Q: The target is BK004_02525, a bacterial protein of the UPF0235 family, and the binder is a nanobody, with both chains numbered sequentially rather than by an antibody scheme.

Target sequence: MSQTIAVKVTPRSKENRIVGFKDGVLRVRITAPPVDGKANKALVVFLADAWGVPKSSIKIIQGETSREKVLEVPDNTPLQKGMI

Starting nanobody: EVQLVESGGGLVQPGGSLRLSCAASGVTSSVAYTGWFRQAPGKGREFVATHVTLSGGSRTNYADSVKGRFTISRDNAGNSVYLQMNSLRAEDTAVYYCLFFPLGSGGWVEIPTYWGQGTQVTVSS

This is the structural model for those sequences.
């Protein structure tokens, strides 16, 4: 089973970081630039590693070209893991 | 200007039902993700239900505490979101907030997430 989460991405950051849930939205910083799908690929790789789930289990189902994204992730994803 | 107006809250006895409504106006971006959150006295705001509109249908998610009792829905135009609350319990007492999460059109310019002002639900005998 899977769940959906709302994510806001800040590209071109100093570091990859899960900032946390703010107002029901997961905020994530990614170093990669928002061109040629680089930020999207980096986001998926970073979250998969941080949460300990396969990259293929994380899908951007909406918002491919925006900072606002809707992701589909496994139901048992530890969404709090990796936060600072 | 974007406005979200919640309604339908009130006082109800345990086992009763309420239907919350959230009407959005002034939203110019695509809104695929909406939801309801609640805040009980002395607690943080917690997830209740979300609705995602997809090209072939929709996806809904519920907090475990409300599964089977609450149903989120959205009208055909997508400007209103509803929460049908059945079999209400004292622990459902909270201020309920709707959330609209619009998507930007590109260029990676952040746009706001919108919240309503809240509607009080009180479940008491």
């Amino acid at each position: 089973m899977s769940q959906t989460i709302a994510v806001k991405v800040t590209p071109r950051s100093k570091e990859n970081r899960i900032v946390g849930f703010k107002d029901g939205v997961l905020r994530v910083r990614i170093t990669a630039p928002p061109v040629d799908g680089k930020a999207n690929k980096a986001l998926v790789v970073f979250l998969a590693d941080a949460w300990g789930v396969p990259k293929s289990s994380i899908k951007i189902i909406q918002g491919e070209t925006s900072r606002e994204k809707v992701l589909e992730v496994p139901d048992n994803t530890p969404l709090q893991k990796g936060m600072i | 200007e974007v406005q979200l107006v919640e309604s339908g809250g009130g006082l109800v006895q345990p086992g009763g039902s309420l239907r919350l409504s959230c009407a959005a106006s002034g939203v110019t971006s695509s809104v695929a993700y909406t939801g309801w959150f609640r805040q009980a006295p002395g607690k943080g705001r917690e997830f209740v239900a979300t609705h995602v509109t997809l090209s072939g249908g929709s996806r809904t998610n519920y907090a475990d505490s409300v599964k089977g009792r609450f149903t989120i829905s959205r009208d055909n135009a997508g400007n209103s979101v509803y929460l049908q609350m059945n079999s209400l319990r004292a622990e459902d007492t909270a201020v309920y907030y709707c959330l609209f999460f619009p998507l930007g059109s590109g260029g990676w310019v952040e746009i706001p997430t919108y919240w309503g002002q809240g509607t009080q639900v009180t479940v008491s005998s």

Where is the site?

A: It spans the target's strands around T4 to K8, V25 to R27 and E68 to E72, plus nearby loops, including G63 to R67. Every verdict on binding here comes from assessing the interface in a predicted structure, so neither structures nor outcomes are measured.

Q: Each mutant is compared with the best design so far, the parent sequence. What does S29→L/I111→G do to the nanobody?

A: The modelled interface deteriorates sharply, and no reliable pose emerges. S29 in CDR1 has no lasting target contact, whereas I111 in CDR3 rests against the target's E68 and forms backbone hydrogen bonds with K8 and E68. That makes I111 the likelier cause, though this mutant cannot separate the two.

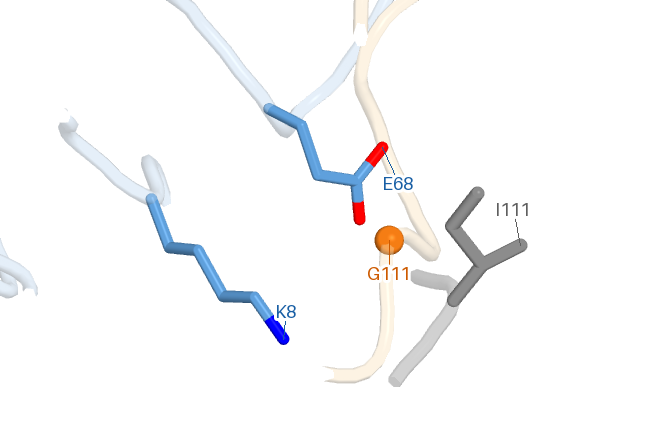
I111→G overlaid on the parent pose near K8 and E68, with the old side chain gray, the new one orange and target residues blue. In every panel, a dashed line is a polar contact in that particular model; some don't hold up in repeat predictions, and the text doesn't count them.

Q: And I111→S alone?

A: Again the modelled interface deteriorates severely, leaving the pose uncertain. Serine can make the same backbone bonds, so isoleucine's branched, nonpolar side chain probably matters, by covering E68 or holding the loop in shape.

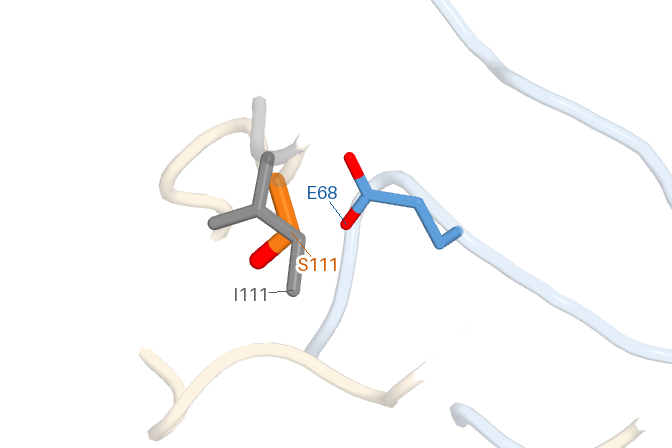
I111→S beside the target's E68.

Q: What about T53→S in CDR2?

A: The modelled interface is essentially unchanged. Both residues bond to the target's Q62 through the backbone, so threonine's extra methyl group seems dispensable. With no gain, T53 stays.

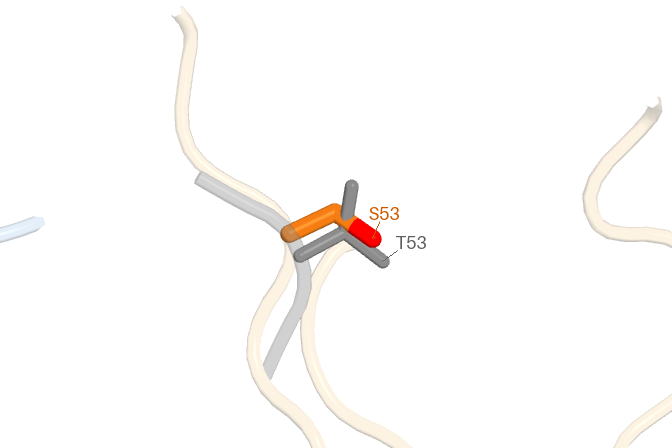
T53→S, with no target residue near enough to be drawn.

Q: How does F101→M in CDR3 fare?

A: The modelled interface deteriorates. F101 lies against the target's A6, K8, V25, E68 and V70, and methionine reaches all but V70. Elsewhere, the binder's Y33 loses the target's T4, while its R59 gains T4 and its L54 gains I61. A flat ring probably fills this patch better than a flexible chain.

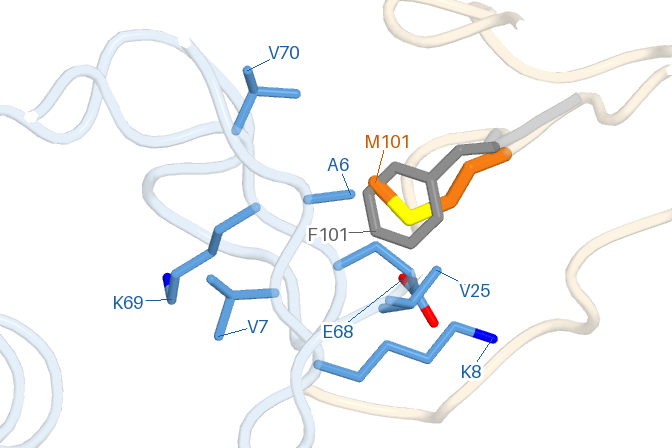
F101→M among the target's A6, K8, V25, E68 and V70.

Q: What happens with W108→M/E110→D, both in CDR3?

A: There is a large deterioration in the modelled interface. W108 touches the target's V9, P11, P34, A39 and T65 through K69, and hydrogen-bonds to the T65 backbone; methionine keeps only the two prolines. E110 forms salt bridges with the target's K8, R27 and R67, but the shorter aspartate keeps only K8 and sits near the like-charged E68. The binder's T113 also loses its hydrogen bond to K8. Either change could account for the decline.

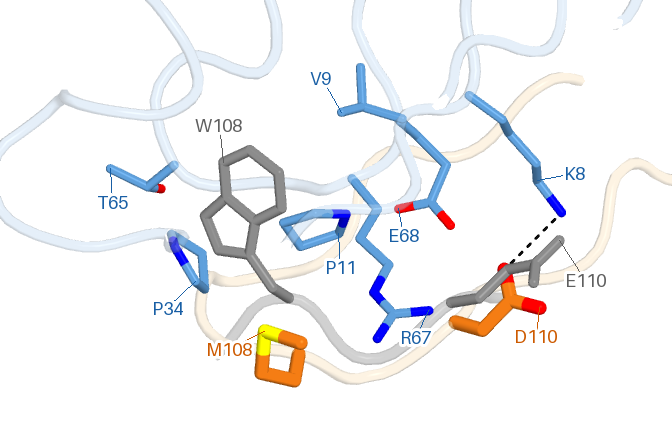
W108→M/E110→D with the target's K8, V9, P11, P34, T65, R67 and E68.

Q: And L54→Y/V109→A?

A: This pair makes the modelled interface deteriorate. In CDR2, L54 only grazes the target's I61 and Q62, and tyrosine settles against Q62. In CDR3, valine and alanine alike just brush R67 and E68, while the binder's W108 gains a backbone hydrogen bond to R67. These contacts do not explain the decline.

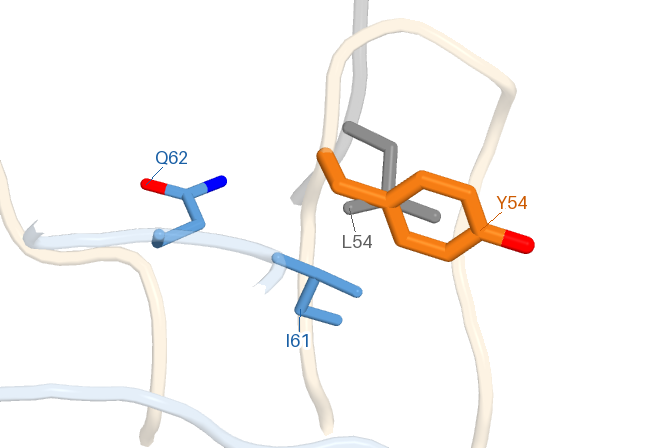
L54→Y beside the target's I61 and Q62.

Q: What comes of S58→E/I111→G?

A: The modelled interface deteriorates greatly, with no dependable placement. S58 in CDR2 has no consistent hold on the target. Losing I111 from beside the target's E68 again seems a sufficient explanation, so little can be said about glutamate at 58.

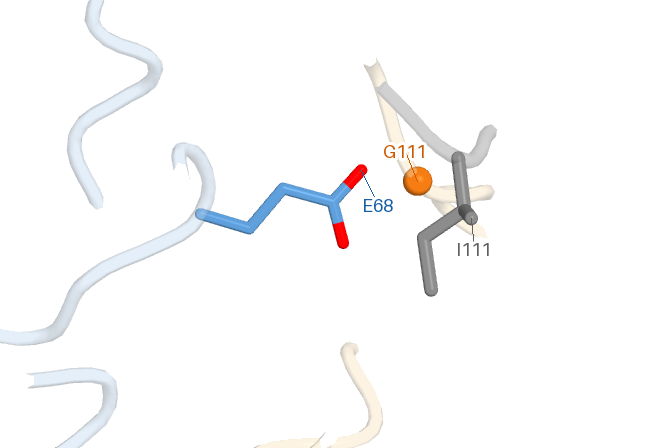
I111→G next to the target's E68.

Q: What about F101→V/L103→Y in CDR3?

A: A steep deterioration of the modelled interface follows, and the pose is unresolved. Valine may be too short for the patch F101 covers, and tyrosine may crowd the target's Q62 and E68, where L103 rests. Neither effect is isolated.

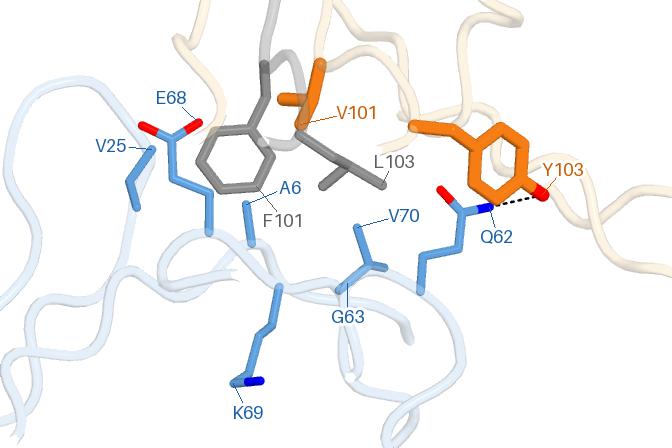
F101→V/L103→Y near the target's A6, V25, Q62, E68 and V70.

Q: And F101→W/I111→V?

A: Here too the modelled interface deteriorates heavily, without a trustworthy pose. Both changes are conservative, but tryptophan adds bulk by the target's A6, V25 and V70, and valine removes a carbon by E68. One or both positions may need a close fit.

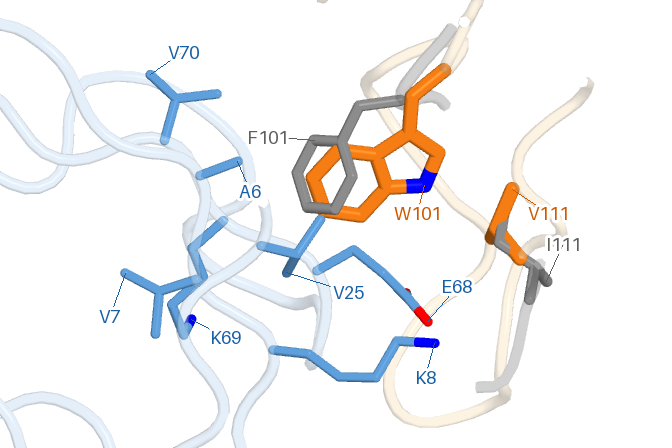
F101→W/I111→V with the target's A6, K8, V25, E68 and V70.

Q: How about I111→P/T113→D?

A: The modelled interface deteriorates drastically, and the nanobody cannot be placed with confidence. Proline lacks the backbone NH with which I111 can donate a hydrogen bond, and it constrains the loop. Aspartate replaces the CDR3 threonine that bonds to the target's K8, adding negative charge. Their separate effects are unknown.

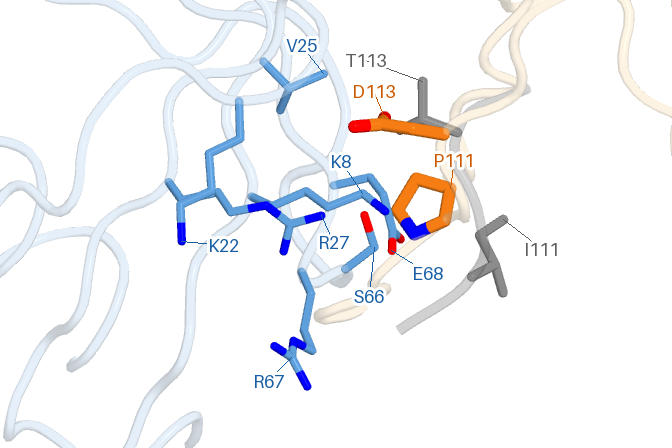
I111→P/T113→D overlaid on the parent pose near the target's K8, R27, R67 and E68.

Q: What does E110→W do?

A: It brings a major deterioration in the modelled interface, and no convincing pose. Tryptophan is bulky and uncharged, so it cannot replace glutamate's salt bridges with the target's K8, R27 and R67. That positive cluster appears to need an acidic partner.

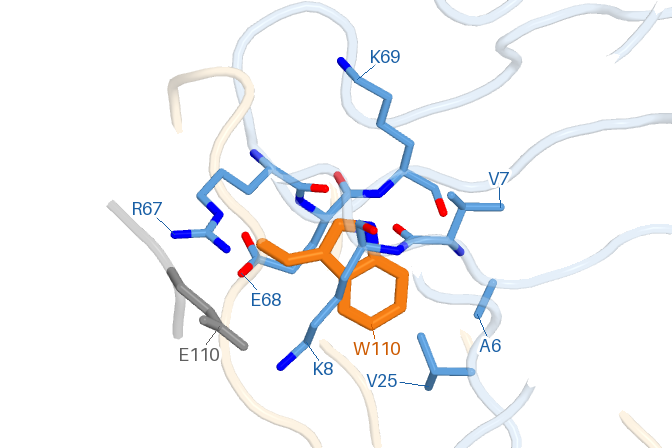
E110→W overlaid on the parent pose near the target's K8, R67 and E68.

Q: And Y33→L in CDR1?

A: The modelled interface improves, and this mutant becomes the parent sequence. Tyrosine touches the target's T4, I5, A6 and V70; leucine keeps A6 and V70, while the binder's L103 gains G63. A compact aliphatic side chain may suit these small nonpolar partners and let the neighbouring loops settle, even though it touches less.

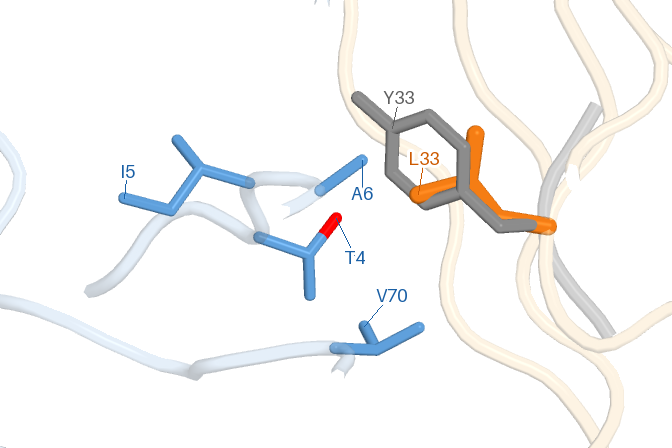
Y33→L beside the target's T4, I5, A6 and V70.

Q: On that background, what about A32→G/R59→K?

A: The modelled interface improves again, and both changes join Y33→L in the parent sequence. In CDR2, R59 makes a salt bridge with the target's E72. Lysine preserves it, hydrogen-bonds to S2 and its backbone, and lies along S2, Q3, T4 and E72. In CDR1, A32 rests on the target's Q62, whereas glycine only skims Q62 and V70; the binder's L54 also loses Q62. The slimmer lysine may fit the target's N-terminus better, but the gain belongs to the pair.

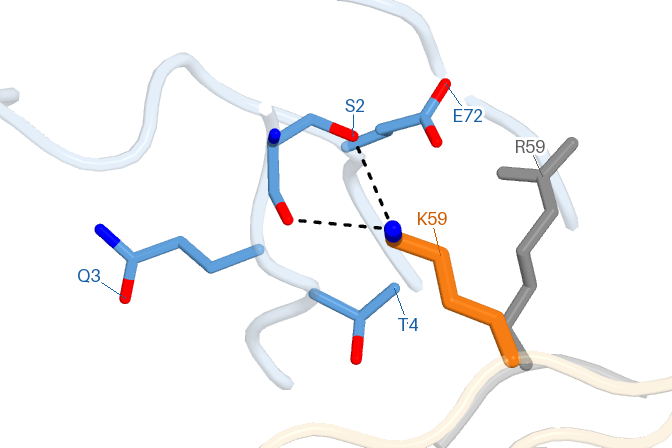
R59→K with the target's S2, Q3, T4 and E72.

Q: What happens with E110→Y?

A: The modelled interface deteriorates sharply, and the pose becomes unreliable. Tyrosine offers a hydroxyl but, like tryptophan, no negative charge for the target's K8, R27 and R67. Taken with the aspartate mutant, this suggests that charge and perhaps reach both matter.

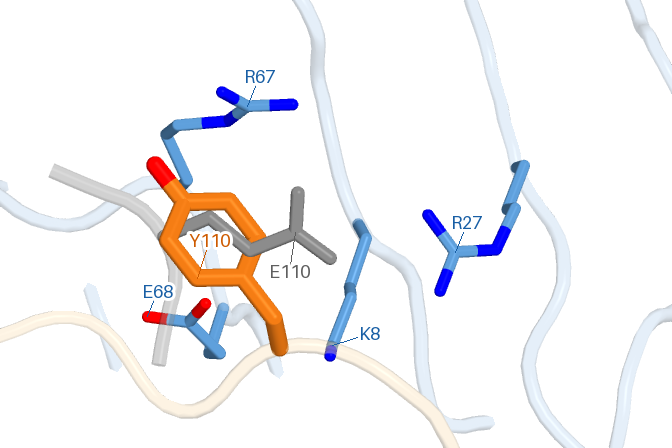
E110→Y overlaid on the parent pose near the target's K8, R27, R67 and E68.

Q: And G32→Q?

A: The deterioration in the modelled interface is large. Glutamine presses against the target's Q62, which glycine hardly reaches, but the binder's K59 no longer nestles against S2 and E72, and its framework residue N61 loses a hydrogen bond to the S2 backbone. The longer side chain may push the nanobody out of position.

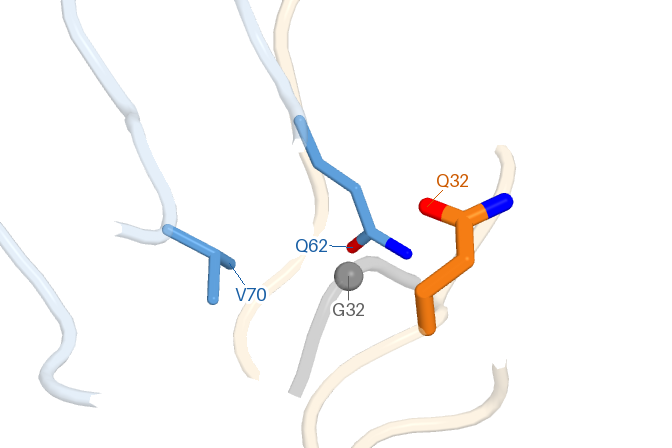
G32→Q near the target's Q62 and V70.

Q: What about K59→N?

A: The modelled interface deteriorates severely, with no credible pose. Asparagine is short and neutral, so it cannot form lysine's salt bridge with the target's E72 and may not reach S2. Since arginine also bridges to E72, a long, positive side chain seems to be needed.

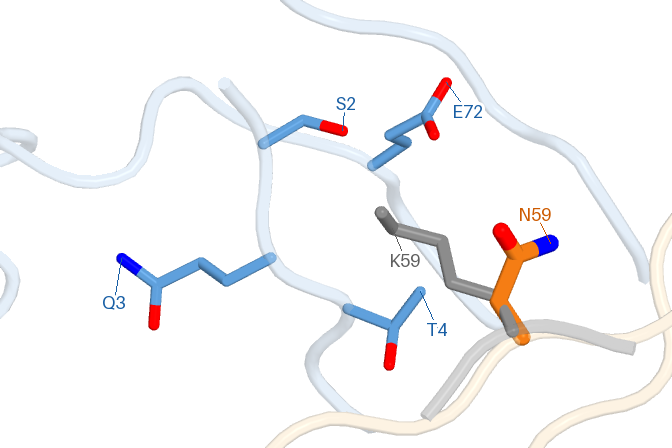
K59→N overlaid on the parent pose near the target's S2, Q3, T4 and E72.

Q: Which design is best overall?

A: The one carrying A32→G/Y33→L/R59→K. Its modelled interface improves on the start, and the prediction is moderately confident.

Its sequence: EVQLVESGGGLVQPGGSLRLSCAASGVTSSVGLTGWFRQAPGKGREFVATHVTLSGGSKTNYADSVKGRFTISRDNAGNSVYLQMNSLRAEDTAVYYCLFFPLGSGGWVEIPTYWGQGTQVTVSS

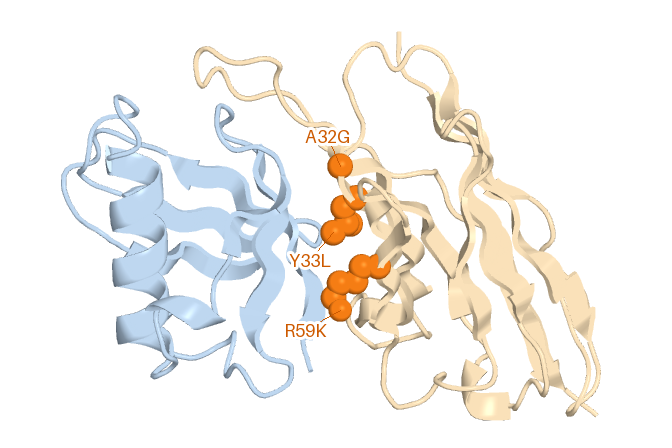
The final complex, with the target pale blue, the binder pale orange and side chains that differ from the start as orange spheres.

Q: What does this target want from a binder?

A: The predictions favor keeping the CDR3 core: phenylalanine at 101 over the target's A6, V25 and V70, glutamate at 110 among K8, R27 and R67, and isoleucine at 111 against E68, with its backbone free to hydrogen-bond. The broad contacts of W108 argue for keeping it too, though it is never changed alone.

Outside CDR3, they favor leucine at 33 by the target's A6 and V70, and a small residue at 32 together with a long, positive one at 59 facing E72, with glycine and lysine the best pairing tried. Position 53 accepts serine or threonine. They disfavor methionine at 101, uncharged aromatics at 110, a small residue at 111, added bulk at 32 and a short, neutral side chain at 59.